The surface covered by the binder is a patch of helices and neighbouring loops on a DUF3791 domain-containing protein from Bacteroidales. The binder is a nanobody of 114 residues.

Target: MNEQIDIPAELYEDEVVCFFADRYHTSTENVVRCFLVQDGICPEQENEPITFRLEDNEMEIMRGLIYGSHS

Starting nanobody: QVQLVESGGGLVQAEGSLRLSCLVSGDTSNVFFSGWYRQAPGKQREFVARILLGTDIKYADSVRGRFTISKDNSKKTLYLQMGSLQPEDTAVYYCRLVNGRNYWGQGTQVTVSS

The predicted pose of the binder on its target:
């Protein structure tokens, strides 16, 4: 069951995530969703297609933002 | 491993000035983002200022014109010059650095009295 991945609310206003949203002309919500799809956590939904791809270095940055806060 | 140590906080009167410093130690290669955030009591941490890709500077609207972010690469230090301080600027100020990993300092308290 995919109720919604529990992402900290402050991430959606994070300045690095906002920068990626600007770069790809999209929302921070879509940047996070793109990350989750590319990282294999969530399947891409047919009614919510992903229209851009994060590069490998951007994926590493996103992993640090989402997972590295526990370290 | 990167470590960030903030300093320069303290108690200051309204309309006063402070300069915060963030000393960066450890592996500083490939820094993508460096910046300042703050957290007032009972509020979420909020963005203050940042430098992206070494040269792209942005400020929160609430501090634009009063605060200046800068860096000194030879001293591995990020600065926040704060002027025209008001009581609503009272907060713990945090340094942030991203180089493929996300790092935060421990914070330095700034208290602005009226």
């Amino acid at each position: 069951m995919n109720e919604q991945i529990d992402i900290p609310a402050e991430l959606y206003e994070d300045e690095v995530v906002c920068f990626f949203a600007d770069r790809y002309h999209t929302s921070t919500e879509n940047v996070v969703r793109c990350f989750l799809v590319q990282d294999g956590i969530c399947p891409e939904q047919e009614n919510e297609p992903i229209t851009f791809r994060l590069e490998d270095n951007e994926m590493e940055i996103m992993r640090g933002l989402i997972y590295g806060s526990h370290s | 491993q990167v470590q960030l140590v903030e300093s320069g906080g303290g108690l200051v009167q309204a309309e006063g000035s402070l300069r915060l410093s963030c000393l960066v130690s450890g592996d500083t290669s490939n820094v993508f983002f460096s910046g300042w955030y703050r957290q007032a009591p009972g509020k979420q941490r909020e963005f203050v200022a940042r430098i992206l890709l070494g040269t792209d500077i942005k400020y929160a609207d609430s501090v634009r014109g009063r605060f200046t972010i800068s860096k000194d690469n030879s001293k591995k230090t990020l600065y926040l010059q704060m002027g025209s301080l008001q009581p609503e600027d009272t907060a713990v100020y945090y340094c942030r650095l991203v180089n493929g990993r996300n790092y935060w300092g421990q914070g330095t308290q700034v208290t602005v009295s009226s």

Structures and outcomes alike are computed, not measured, with each edit judged by how the predicted interface fares. Residues are numbered sequentially along each chain, not by an antibody scheme. Every edit is made in the binder, on the best design so far, called the incumbent. The starting nanobody is the first incumbent, and it has no reliable placement on the target.

## Mutant 1

Problem: Arg96, in CDR3, has no established partner. True or false: the Arg96→Lys mutant is predicted to bind less tightly than the incumbent.

Solution: True, and the edit is dropped. Lysine keeps the positive charge but loses arginine's broad hydrogen-bonding group. The mutant's position is also uncertain, so contacts cannot explain the loss.

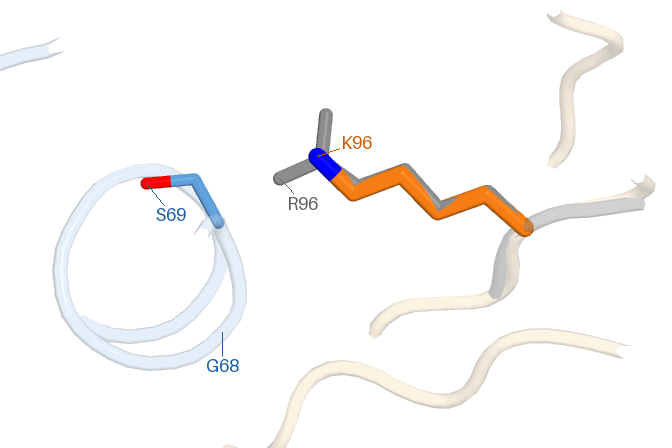
Arg96→Lys with target Gly68 and Ser69, the old binder overlaid on the new pose (old side chain gray, new one orange, target residues blue). Each close-up shows one of several predicted models, with close polar atoms joined by dashes; the description keeps to bonds found in a majority of the models.

## Mutant 2

Problem: Lys58 lies in CDR2, its contacts unknown. Is Lys58→Tyr predicted to be deleterious to binding?

Solution: Yes, deleterious, so lysine stays. A flexible cation gives way to a neutral ring, but neither design docks convincingly enough to show why that matters.

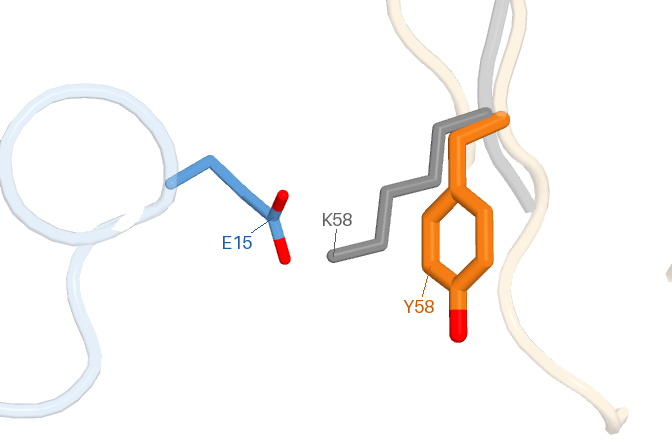
Lys58→Tyr with target Glu15.

## Mutant 3

Problem: Arg96→His alters the same CDR3 arginine, still without a known partner. Is this mutant a stronger or weaker binder in the prediction?

Solution: Weaker, and it is discarded. No dependable contacts emerge. Histidine is shorter and mostly uncharged, and together with the lysine result this suggests a preference for arginine itself.

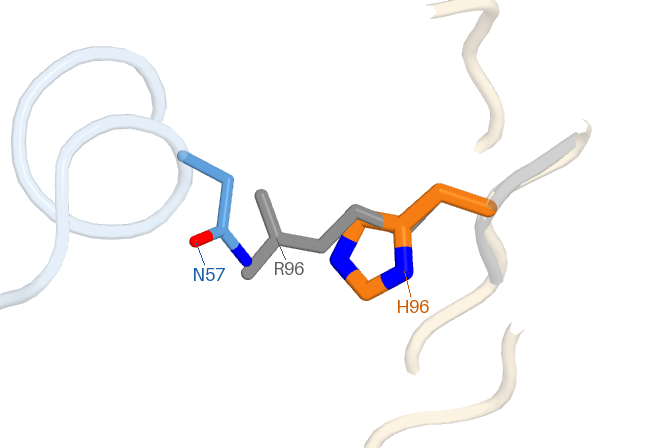
Arg96→His with target Asn57, the old binder overlaid on the new pose.

## Mutant 4

Problem: Leu53, in CDR2, has no assigned contacts. What's the verdict on Leu53→Val?

Solution: Neutral. Predicted binding is about unchanged, and the incumbent stays. The placement remains unsettled, though the position seems to tolerate a smaller hydrophobic side chain.

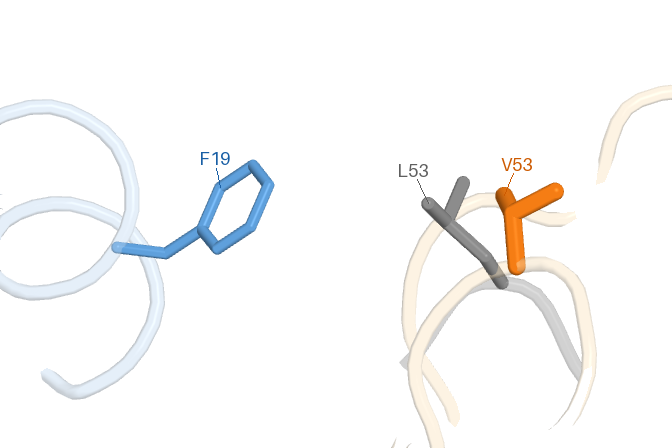
Leu53→Val with target Phe19.

## Mutant 5

Problem: Arg96→Tyr puts an aromatic ring at this CDR3 position, whose contacts are undefined. Does it make the nanobody a better predicted binder?

Solution: No, a worse one, and arginine is retained. There is no trustworthy interface to inspect, but tyrosine, like lysine and histidine, lacks arginine's guanidinium group.

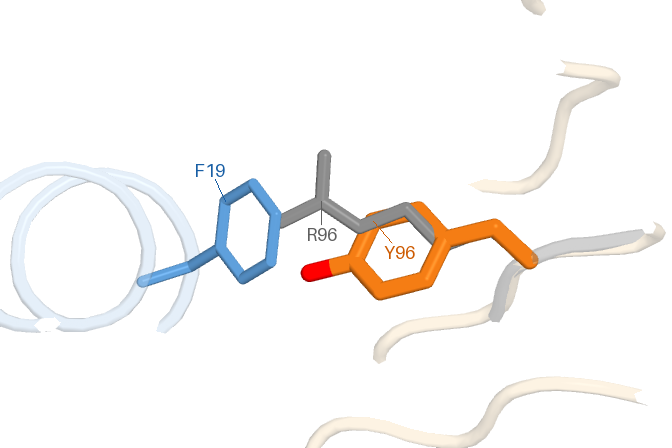
Arg96→Tyr with target Phe19, the old binder overlaid on the new pose.

## Mutant 6

Problem: Asn102, also in CDR3, has no clear partner. True or false: the Asn102→Lys mutant is expected to bind less tightly than the incumbent.

Solution: True, so asparagine stays. The edit adds length and positive charge, but the complex is too uncertain to blame either.

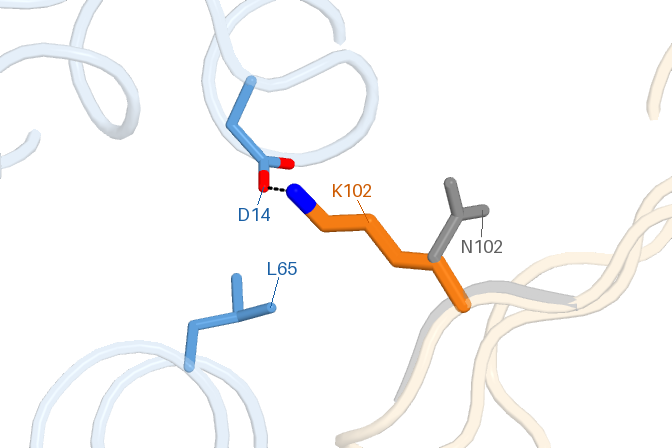
Asn102→Lys with target Asp14 and Leu65, the old binder overlaid on the new pose.

## Mutant 7

Problem: Phe33 sits in CDR1, with its contacts unresolved. Is Phe33→Asp deleterious to modelled binding?

Solution: Yes, and it is set aside. No firm pose appears. Aspartate is costly to bury, which could matter if this position faces a nonpolar surface.

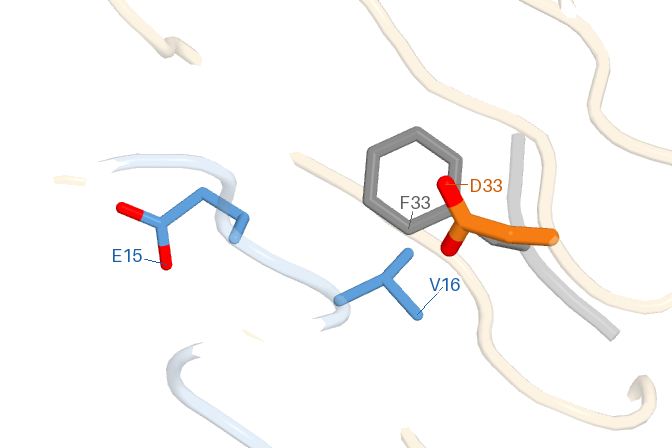
Phe33→Asp with target Glu15 and Val16.

## Mutant 8

Problem: The adjacent CDR1 residue, Phe32, likewise has no established contacts. Is the Phe32→Glu mutant predicted to be a stronger or weaker binder?

Solution: Weaker, so phenylalanine remains. Replacing a large hydrophobic ring with a charge may remove useful packing surface, although the uncertain docking cannot confirm it.

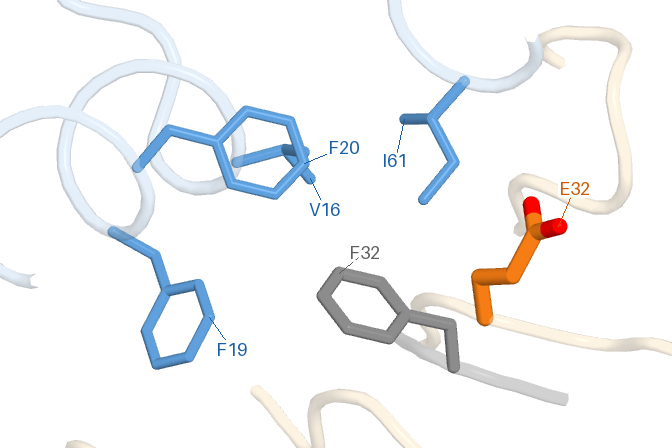
Phe32→Glu with target Val16, Phe19, Phe20 and Ile61.

## Mutant 9

Problem: Phe33→Tyr adds a hydroxyl to a CDR1 ring whose partners are unknown. What's the verdict?

Solution: Unfavourable, with weaker predicted binding, and the edit is dropped. The mutant has no reliable placement either. Since aspartate also loses, position 33 may disfavour polar groups.

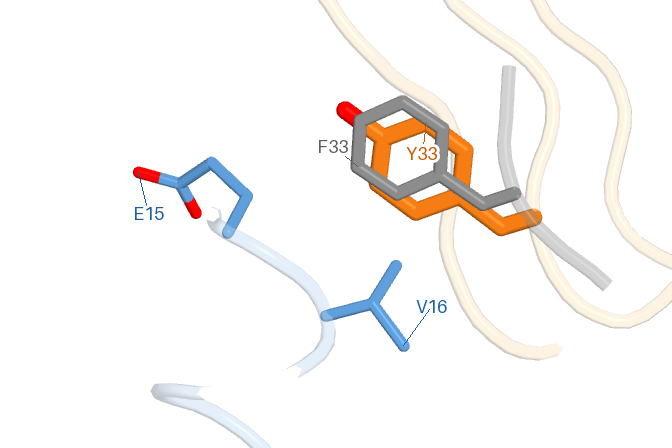
Phe33→Tyr with target Glu15 and Val16.

## Mutant 10

Problem: Leu52, in CDR2, has no defined contacts. Does Leu52→Tyr make this a better binder in the prediction?

Solution: No, it's much the same, and the incumbent stands. The larger ring seems tolerated, but there is no credible interface to say why.

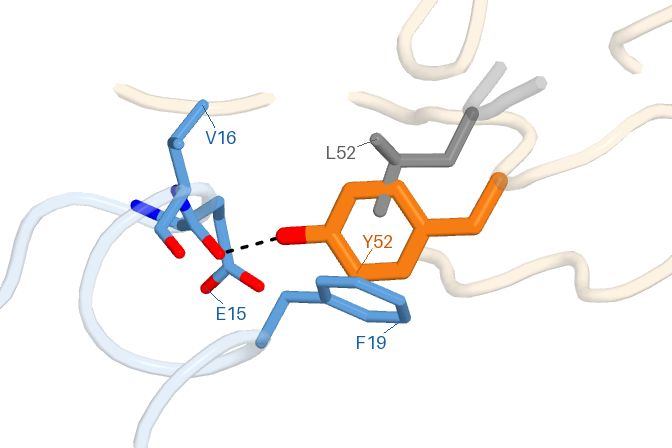
Leu52→Tyr with target Glu15, Val16 and Phe19.

## Mutant 11

Problem: Phe33→Met replaces the CDR1 ring, still lacking a known partner, with a flexible chain. True or false: this mutant is predicted to bind less tightly than the incumbent.

Solution: False; it is predicted to bind more tightly and becomes the incumbent. The nanobody now takes a credible pose, with Met33 resting against the target's Val16. Methionine is nonpolar, unlike aspartate, and more pliable than phenylalanine or tyrosine, so it probably fits this small hydrophobic side chain better.

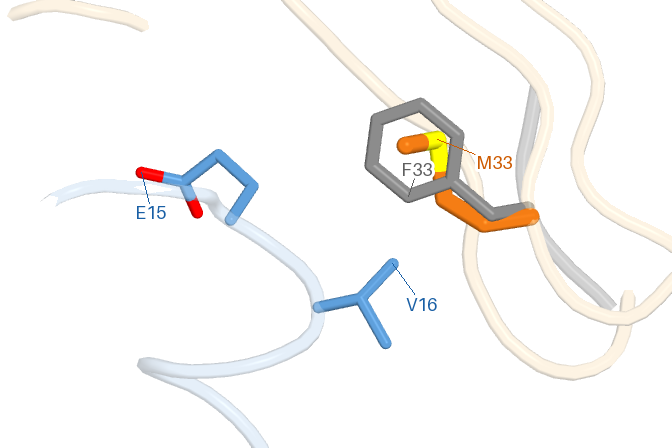
Phe33→Met with target Glu15 and Val16.

## Mutant 12

Problem: Arg101, in CDR3, only grazes the target's Gly64 and Gly68. Is Arg101→Gly predicted to be deleterious to binding?

Solution: No; it is advantageous, and joins Met33 in the incumbent. Gly101 makes no lasting contact itself, but the binder's Val98 now meets target Val16, and its Tyr103 meets target His70. Removing a bulky, little-used side chain, or freeing the backbone, probably lets the loop settle against the target.

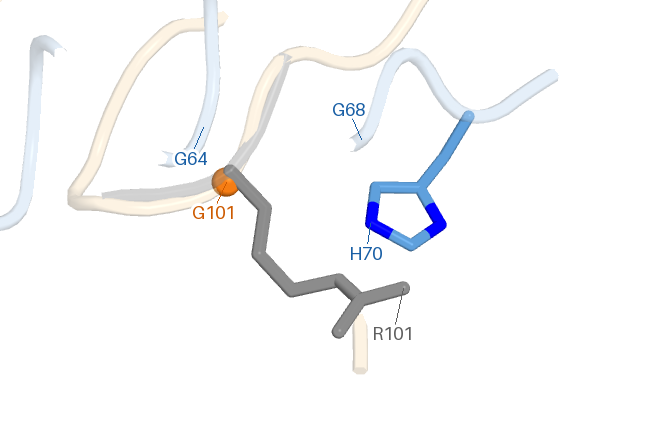
Arg101→Gly with target Gly64, Gly68 and His70.

## Mutant 13

Problem: In the incumbent, Leu52 of CDR2 leans on the target's Phe19. Is the Leu52→Ile mutant expected to be a stronger or weaker binder?

Solution: Stronger, and the edit is carried forward. Ile52 keeps the Phe19 contact, and the binder's Asp56 now reaches that ring too. Branching nearer the backbone may adjust how CDR2 sits. Tyrosine was neutral here in an earlier background, so shape seems more useful than added bulk.

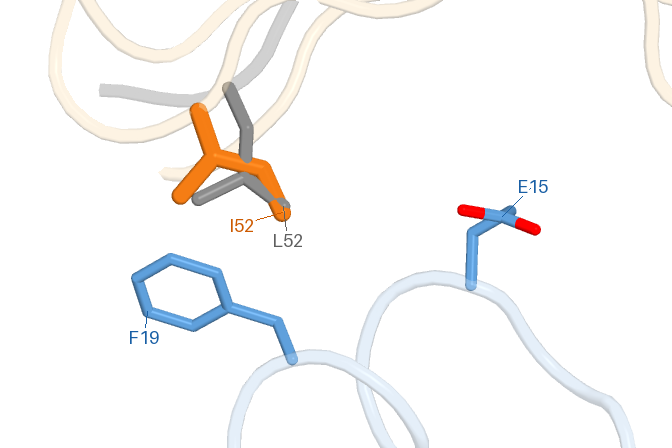
Leu52→Ile with target Glu15 and Phe19.

## Mutant 14

Problem: Leu53, next along CDR2, also lies against the target's Phe19. What's the verdict on Leu53→Glu?

Solution: Neutral. Computed binding is about level, so leucine stays. Glu53 gives up the Phe19 contact and forms a salt bridge with target Arg23, plausibly an even trade. Valine was neutral too, which suggests a permissive position.

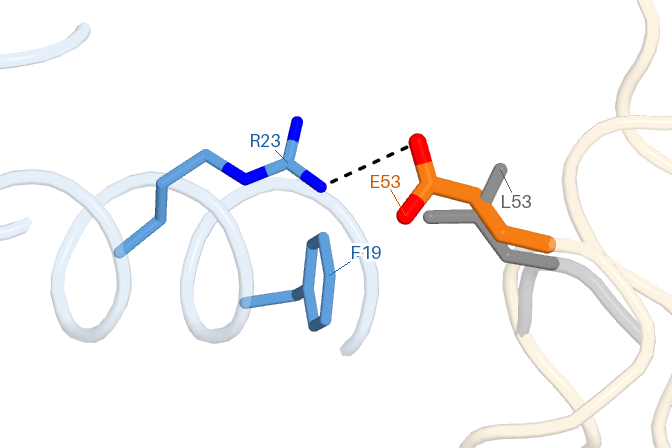
Leu53→Glu with target Phe19 and Arg23.

## Mutant 15

Problem: Val98, in CDR3, nestles against the target's Val16. Does Val98→Gln make this a better predicted binder?

Solution: No, a worse one, and valine is kept. Gln98 hydrogen-bonds to the backbone of target Ile61 and touches both Ile61 and Leu65, but no longer meets Val16. The new contacts apparently fail to repay that loss and the cost of placing a polar amide among hydrophobic residues.

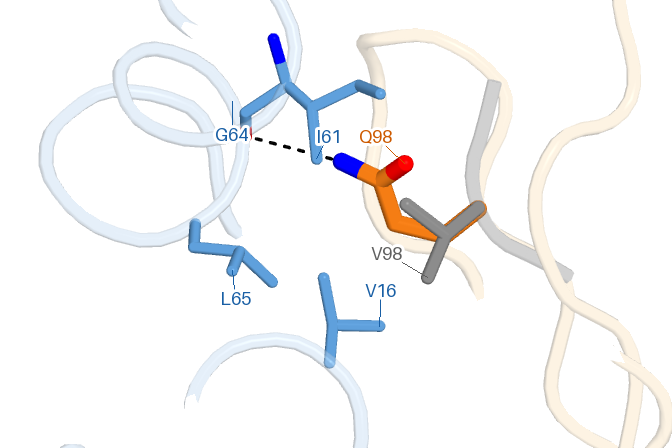
Val98→Gln with target Val16, Ile61, Gly64 and Leu65.

## Mutant 16

Problem: In the current incumbent, Arg96 of CDR3 forms a salt bridge with the target's Asp14. True or false: Arg96→Tyr in this background is predicted to bind less tightly.

Solution: True, and by a large margin, so arginine stays. The nanobody loses its well-defined pose altogether. Tyrosine cannot make the salt bridge, which probably anchors the binder. Lysine and histidine also lost in the starting design, so arginine's reach and geometry may matter as well as its charge.

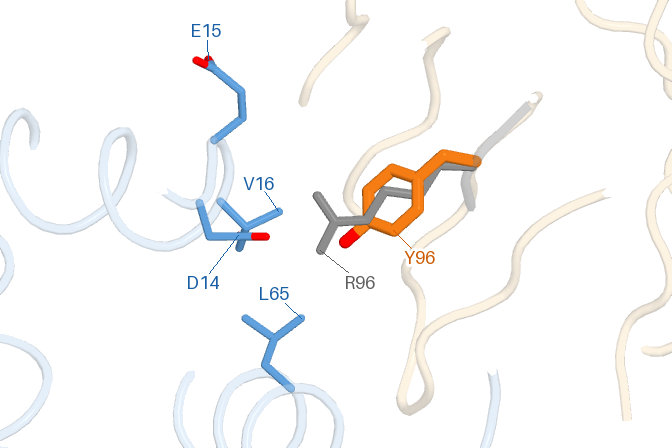
Arg96→Tyr with target Asp14, Glu15, Val16 and Leu65, the mutant overlaid on the incumbent's pose.

## What the target wants

The best design is Mutant 13, carrying Phe33→Met, Arg101→Gly and Leu52→Ile. It is predicted to bind far better than the starting nanobody, though its modelled interface is only moderately certain.

Final nanobody: QVQLVESGGGLVQAEGSLRLSCLVSGDTSNVFMSGWYRQAPGKQREFVARIILGTDIKYADSVRGRFTISKDNSKKTLYLQMGSLQPEDTAVYYCRLVNGGNYWGQGTQVTVSS

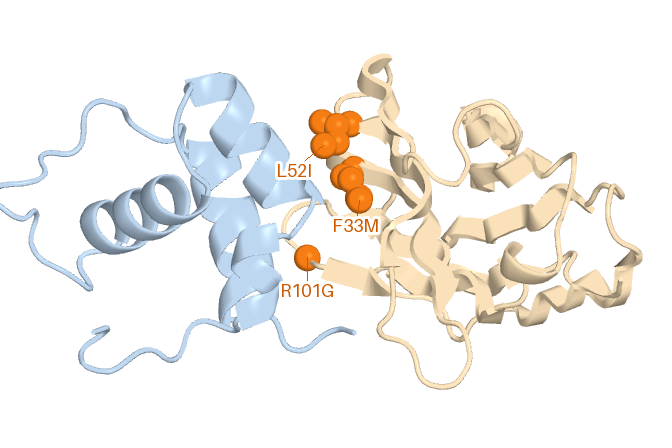
The final complex, with the target pale blue, the binder pale orange and the side chains that differ from the start as orange spheres.

The predictions favour nonpolar side chains over the target's hydrophobic helical patch. The binder's Phe32 covers Val16, Phe19, Phe20 and Ile61, while flexible Met33 and compact Val98 both meet Val16. Target Phe19 also receives the binder's Ile52, Leu53 and Asp56, with isoleucine preferred at 52 and some latitude at 53.

They also favour positive partners for the target's acidic residues. The binder's Arg96 pairs with Asp14, and its Arg50 and Lys58 pair with Glu15, which framework Phe47 also touches. Arg50 and Phe47 are untested by edits. In CDR3, glycine at 101 appears to help its neighbours make contact, with Tyr103 against target His70, while Asn102 rests on target Leu65.

The predictions argue against replacing Arg96, and against acids at 32 or 33, tyrosine at 33 or 58, glutamine at 98 and lysine at 102, although most of these losses come from designs with uncertain poses. A new hydrogen bond or salt bridge brings no predicted gain here when it displaces a hydrophobic contact.